Shaping a minibinder against the UPF0102 protein Dester_0694

A phenylalanine sits on a beta strand of our target, the UPF0102 protein Dester_0694 from Desulfurobacteriaceae, offering an aromatic ring amid a surface rich in lysines. Facing it is a minibinder of 71 residues in three helices.

The target sequence is: MEESERKKKGELGEKIASRYLLKKGYFIIKKNYKSSFGEIDIIAFDETTKTLLFVEVRLRSENFQVNPLETVDYKKQERIRKTALKFLSKIKFPYESIRFDVIGIIDQKGKLKIDHVEDAF

The starting design is: DDEEIVARLKERIPTPEKRKLIRAVAEFASEVYEDQIREAEKTDEERAELLKELFKENKELYNEILKGLDQ

The two are predicted to dock like this:
Amino acid sequence: MEESERKKKGELGEKIASRYLLKKGYFIIKKNYKSSFGEIDIIAFDETTKTLLFVEVRLRSENFQVNPLETVDYKKQERIRKTALKFLSKIKFPYESIRFDVIGIIDQKGKLKIDHVEDAF
Amino acid sequence: DDEEIVARLKERIPTPEKRKLIRAVAEFASEVYEDQIREAEKTDEERAELLKELFKENKELYNEILKGLDQ
């Protein structure tokens, strides 16, 4: 089976997303943040607007069927929000706002494409 | 280390302020990683080791960025 390959693809997806965010000028604060409420794949910071970004990374293959529910579902969104609130309660770093983003990484015939949805929820 | 990333950051902020900002952000990131590692070490050693690897990678990134600014 492909369990090892799926884990490697997940790690690759987060690596690709973090490099994309860095190229956009964001700073990476933490990858793989965890609380009792859930997990956040990447926490990043935009110094120009003083915004903390809480980023969910989705790796997709070119073979997936069209699914109108391929967004982060409501229960996952709530877990991410609760985890972000826990993170914010523990820090002293100055920020002005927060944002929840989704980065989709699509494997199209060996070429990876990035779909960055800002303010996704 | 990626030359595009360093160049992007250099373009946005004057160098003395970039150095101060990047050190502040790196210190903030370190604090977050250290807290998460301490929690993981209590119950999940495999996760603690993963976090240590991610922390090392993050520190190396900021060191490379700061090294580029010292030129």

The structures and effects on binding all come from prediction, so take them as plausible guesses rather than measurements.

That phenylalanine is target F27, and the starting binder surrounds it with L9, L21, I22, V25 and Y62. Binder helix 1 lies against target L22 and K23, helix 2 reaches target I29, F87 and F93, and helix 3 follows the stretch from target I28 to K34. Each round alters the best binder so far, which we call the working design.

Round one is R12->K, in helix 1, and once it is in the sequence, predicted affinity is far lower. The arginine rests on target G25, hydrogen bonds to its backbone, and forms salt bridges with target D46 and E47. With lysine, no reliable complex emerges. The charge is the same, so what matters is probably the arginine's reach and its flat guanidinium group, which can serve several partners at once. We keep the starting design.

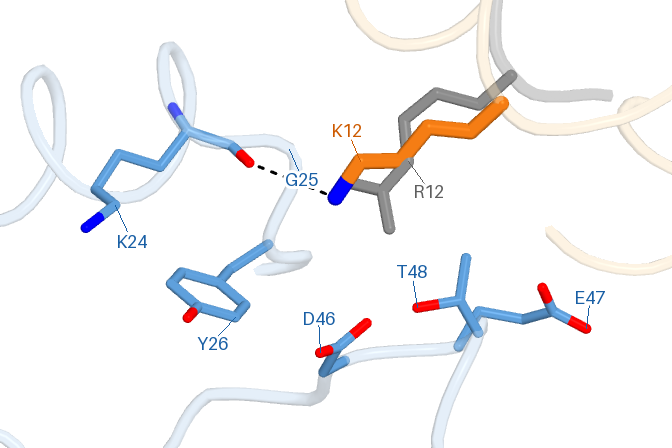
R12->K near target G25, D46 and E47, with the old side chain in gray, the new one in orange and target residues in blue. Throughout, dashed lines are the polar contacts of just the one model drawn; the discussion ignores those that don't recur across predictions.

Round two sets D35->F/L51->F/L54->F against the working design, and predicted binding heavily favors the working design. In helix 2, D35 pairs with target K90. In helix 3, L54 leans on target K31, while L51 only grazes that stretch. The variant cannot be placed with confidence. Losing the salt bridge or adding bulky rings could each be responsible.

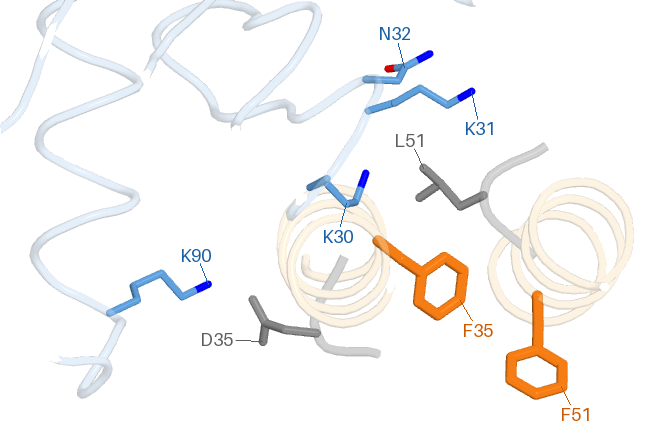
L51->F and D35->F near target K30, K31, N32 and K90, with the variant laid onto the earlier pose.

In round three we evaluate R12->M/F28->V/Y62->F, and the result is predicted to be a much looser binder. Methionine cannot form the arginine's salt bridges. Valine is far smaller than F28, which nestles from helix 2 among target I29, F87, I91 and F93. Phenylalanine lacks the hydroxyl that Y62, in helix 3, offers to the backbone of target I28. With no dependable structure, we cannot separate these losses.

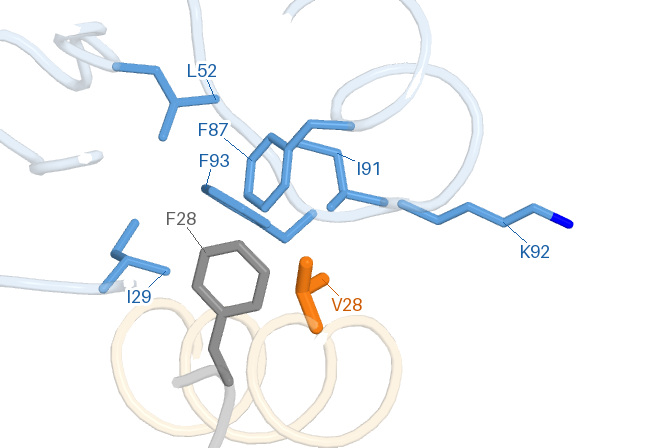
F28->V among target I29, F87, I91 and F93.

Round four's variant, A29->S, shows better predicted binding. This helix 2 alanine touches target I29. Serine keeps that contact and adds a hydrogen bond to the backbone of the same residue, so a small hydroxyl seems well suited to lying against the strand. Salt bridges also appear elsewhere, from binder K18 to target E47 and from binder E46 to target K7. This becomes the working design.

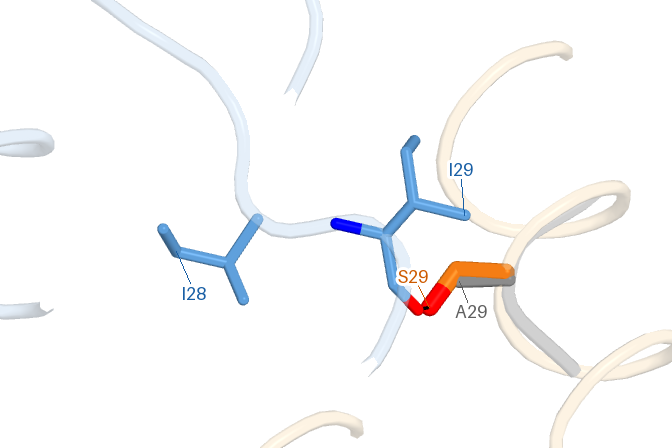
A29->S beside target I28 and I29.

Round five brings D1->W/E49->A/N58->L, which, put simply, is expected to make the binder stick more tightly. At the start of the chain, an aspartate that hardly reaches target R19 becomes a tryptophan resting on target L22. In helix 3, leucine settles onto target I28, which the asparagine only brushed, while position 49 has no lasting contact either way. Binder R12 also gains target F27 and T48, although helix 2 gives up some packing. Covering hydrophobic side chains is a plausible explanation, but no single change can claim the gain. All three go forward.

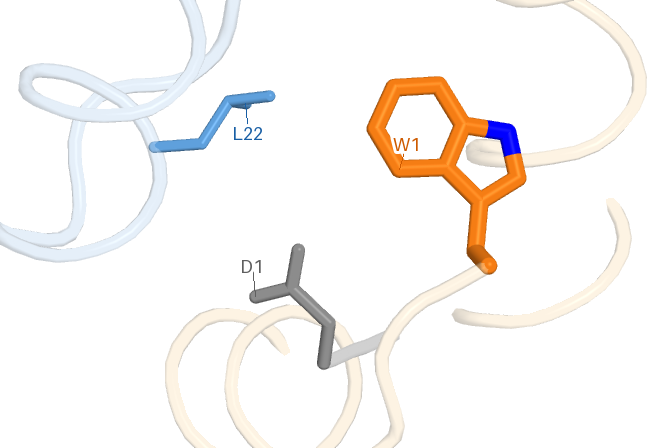
D1->W beside target L22, with the old binder laid onto the new pose.

In round six, the outcome of F28->H is a large predicted loss of binding. By now the phenylalanine contacts target F87 and the run from K90 to F93. Histidine keeps only I91 and F93, and binder R12, I22 and V25 lose packing too. In this setting, the smaller, more polar ring appears to cover the patch less well.

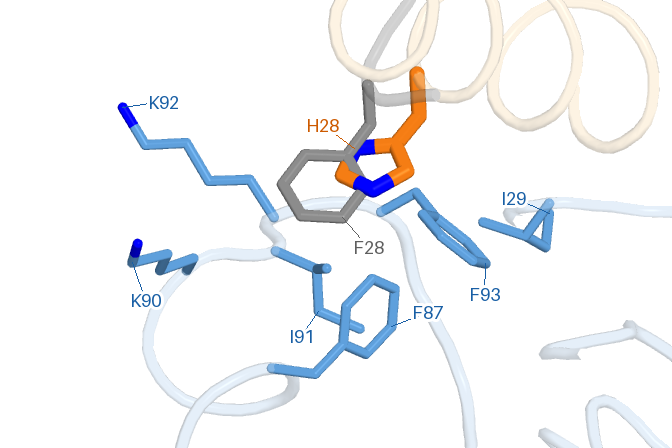
F28->H among target F87, K90, I91, K92 and F93.

Round seven is W1->F/I5->V/A24->W, and with these in place, computed affinity is far lower. The smaller residues at positions 1 and 5 keep their partners, target L22 for both and K23 for the valine. The new tryptophan in helix 2 reaches target P94, but binder L21 loses target K50, and binder F28 loses target K90 and K92. The added bulk may displace helix 2, though it is never tested alone.

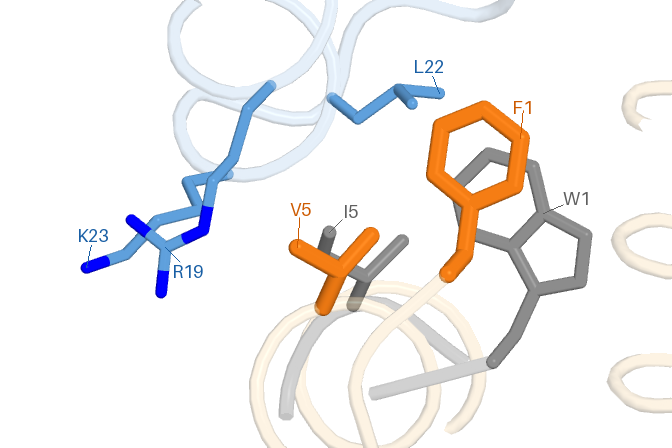
I5->V and W1->F near target R19, L22 and K23.

Round eight compares R12->Q with the working design, and the working design has a large advantage in predicted binding. The arginine here engages target G25, F27, D46 and T48, whereas glutamine holds on to nothing consistently. Being shorter and neutral, it presumably cannot span these residues or complement the aspartate.

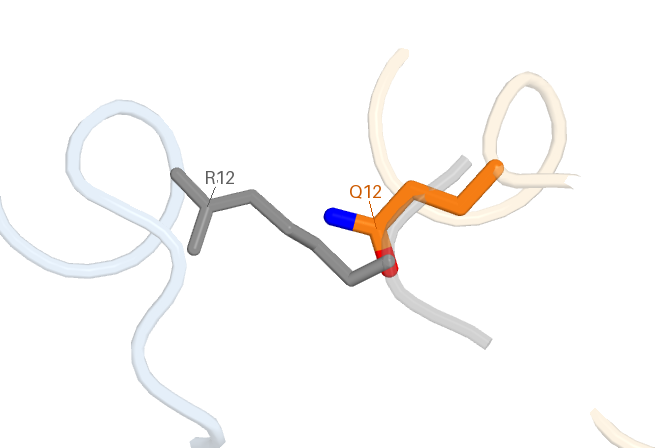
R12->Q, with the old binder laid onto the new pose and no target residue close enough to be drawn.

Round nine tests I5->M/F28->E/R47->W, giving what is modelled as a much weaker binder. Before the changes, I5 lies on target L22 and K23, and R47 in helix 3 hydrogen bonds to the backbone of target N32. Afterwards the binder's position is uncertain. Putting a carboxylate where F28 meets a largely hydrophobic patch could be costly, but so could either companion change.

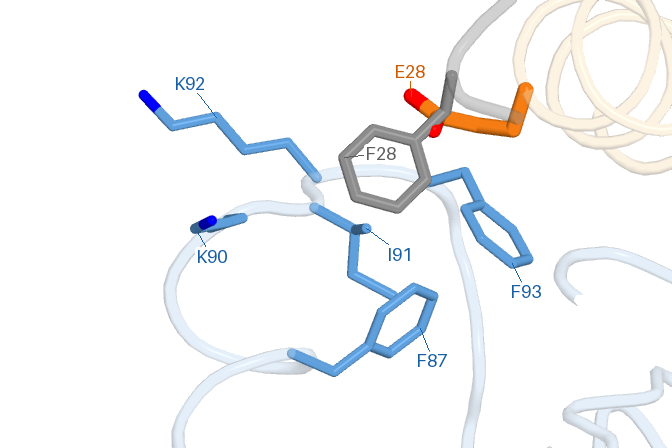
F28->E among target F87, K90, I91, K92 and F93.

Round ten's variant, I13->L/L21->Y/R47->G, shows far poorer predicted binding. The loop residue I13 touches target F27, and L21 in helix 2 fits among target F45, K50, F93 and P94, where tyrosine may be too large. Glycine removes a positive charge near target K30 and K34, but also removes the bond to target N32 and may loosen helix 3. There is no trustworthy complex against which to check these ideas.

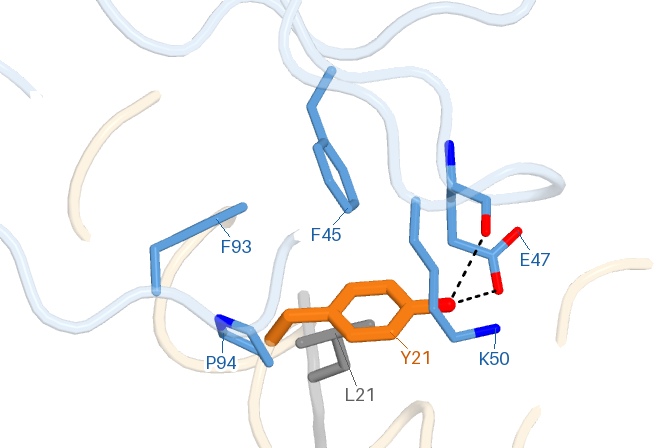
L21->Y near target F45, K50, F93 and P94.

Round eleven is E31->K, and put simply, the binder is expected to hold on far less tightly. This helix 2 glutamate forms a salt bridge with target K92. Lysine finds no steady partner, and binder L21 loses target K50 and F93. The likely reason is that reversing the charge turns attraction into repulsion and unsettles the helix's packing.

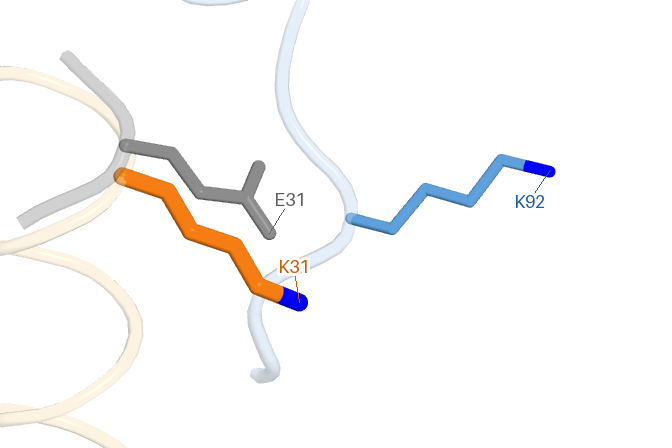
E31->K beside target K92.

In round twelve, the outcome of W1->D/R12->K/L58->N is a predicted loss of binding. Positions 1 and 58 return to their starting residues and give up their packing on target L22 and I28. Lysine merely skims target K24 and G25, without the arginine's bonds to D46 and T48. The drop is milder than for R12->K alone in round one, but both the background and the accompanying changes differ.

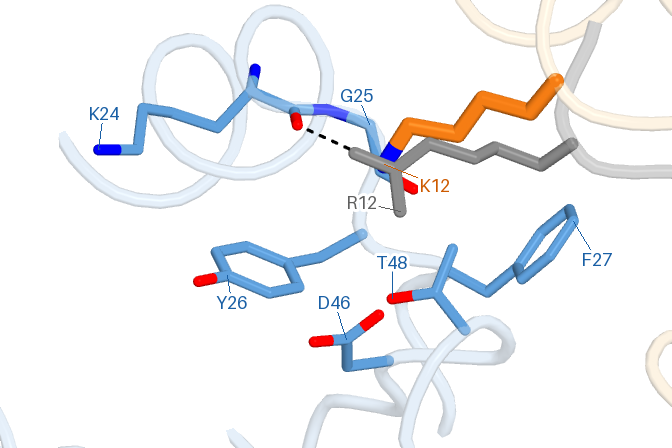
R12->K near target K24, G25, F27, D46 and T48.

Round thirteen introduces E4->W/V25->T/E31->D, and once they are in, predicted affinity falls steeply. E4 in helix 1 scarcely meets target K23, while V25 in helix 2 sits against target I29, F45 and F93. The variant has no convincing placement. Threonine may bring an unwelcome hydroxyl into that hydrophobic cluster, and aspartate may fall short of target K92.

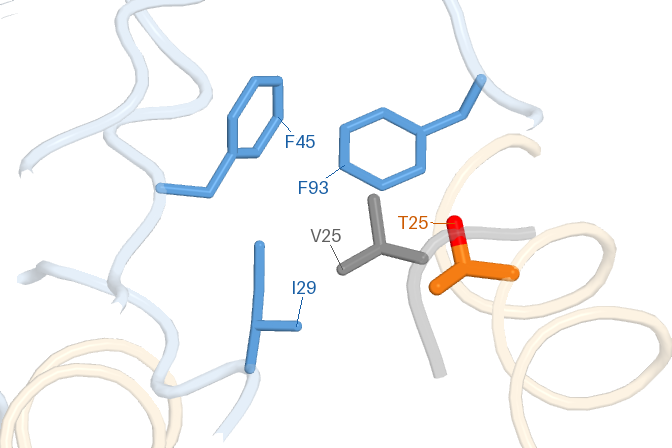
V25->T among target I29, F45 and F93, with the variant laid onto the earlier pose.

Round fourteen puts L9->I/L54->N/L58->W against the working design, which wins on predicted binding by a wide margin. In helix 1, isoleucine keeps target F27 but loses G25. Asparagine still touches target K31, and tryptophan trades packing on target I28 for a hydrogen bond to its backbone. Binder R12, I22 and Q36 lose contacts as well, suggesting a poorer fit spread across the interface.

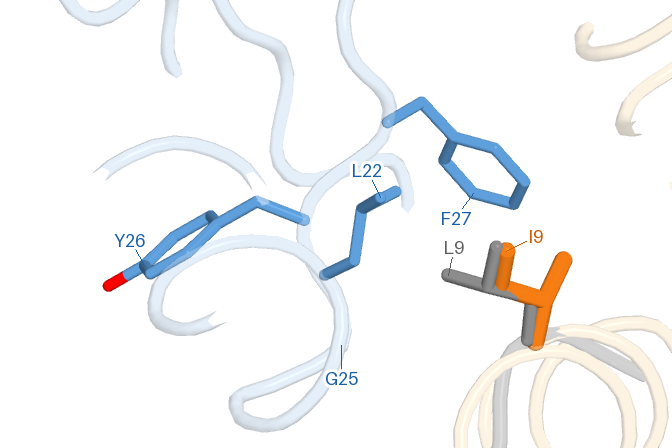
L9->I near target L22, G25, Y26 and F27.

In round fifteen we evaluate W1->L/R12->H/S29->Y, and the result is computed to be a much looser binder. No clear bound arrangement emerges. Leucine offers target L22 less surface, histidine lacks the arginine's reach and dependable charge, and tyrosine may not fit where serine tucks against target I29. Any of these could contribute.

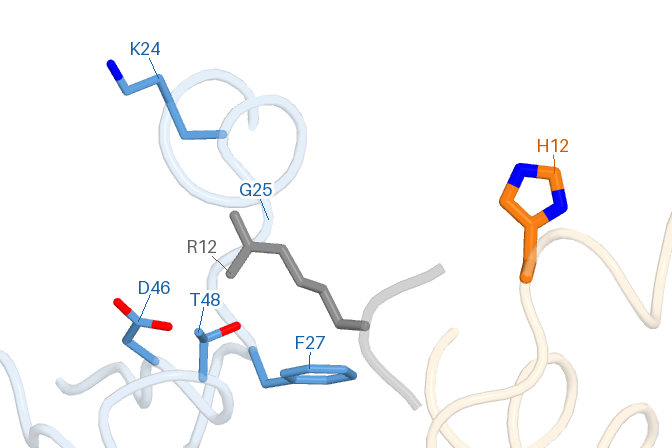
R12->H near target G25, F27, D46 and T48, with the variant laid onto the earlier pose.

Round sixteen's variant, W1->D/F28->H/L54->Q, shows better predicted binding. Aspartate gives up the packing on target L22. Glutamine keeps the contact with target K31 and adds a hydrogen bond to target N32, which the shorter asparagine of round fourteen does not make. Histidine now touches target F87, I91, K92 and F93, losing only K90. Remember that F28->H alone is strongly unfavorable in this same background, so its companions matter. The new hydrogen bond may help seat the binder, but the contacts do not fully explain the reversal. We keep all three changes.

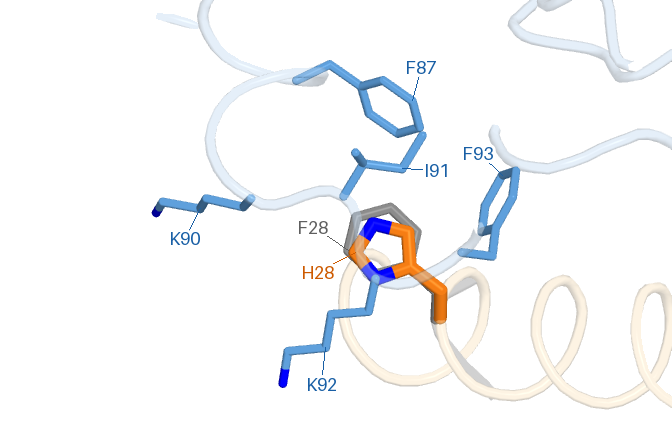
F28->H among target F87, K90, I91, K92 and F93.

That gives us the best design overall, predicted to bind far better than the start. It carries F28->H/A29->S/E49->A/L54->Q/N58->L, with position 1 back at aspartate.

The final sequence is: DDEEIVARLKERIPTPEKRKLIRAVAEHSSEVYEDQIREAEKTDEERAALLKEQFKELKELYNEILKGLDQ

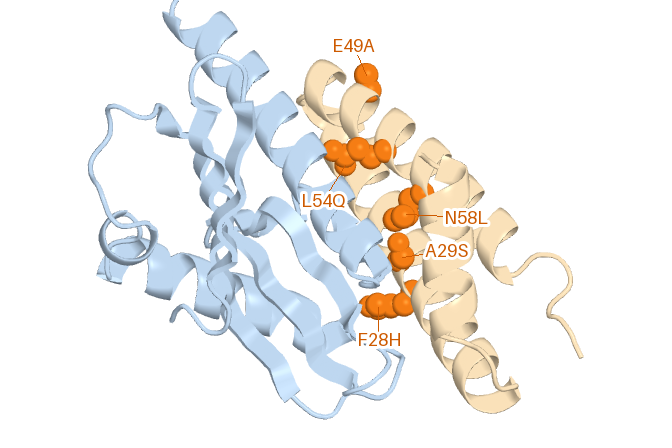
The whole final complex, with the target in pale blue, the binder in pale orange and side chains that differ from the start as orange spheres.

So what does this target want from a binder? The predictions favor hydrophobic packing framed by well-placed polar groups. The clearest evidence comes from single changes: arginine at binder position 12 to link target G25 and D46, serine at 29 for the backbone of target I29, and glutamate at 31 opposite target K92. Position 28 appears to need a ring against target F87, I91 and F93, with histidine favored only alongside other changes.

More tentatively, the grouped changes favor aliphatic residues at binder positions 9, 21, 25 and 58, covering target F27, I28, I29, F45 and F93, and a glutamine at 54 that reaches target N32. Binder R47 and Y62 keep their hydrogen bonds to the target backbone in the final design. The predictions argue against replacing R12, even with lysine, or putting a positive charge at 31. They also suggest avoiding small or acidic residues at 28, and large aromatic rings at 21, 29, 54 and 58, where smaller side chains already fit.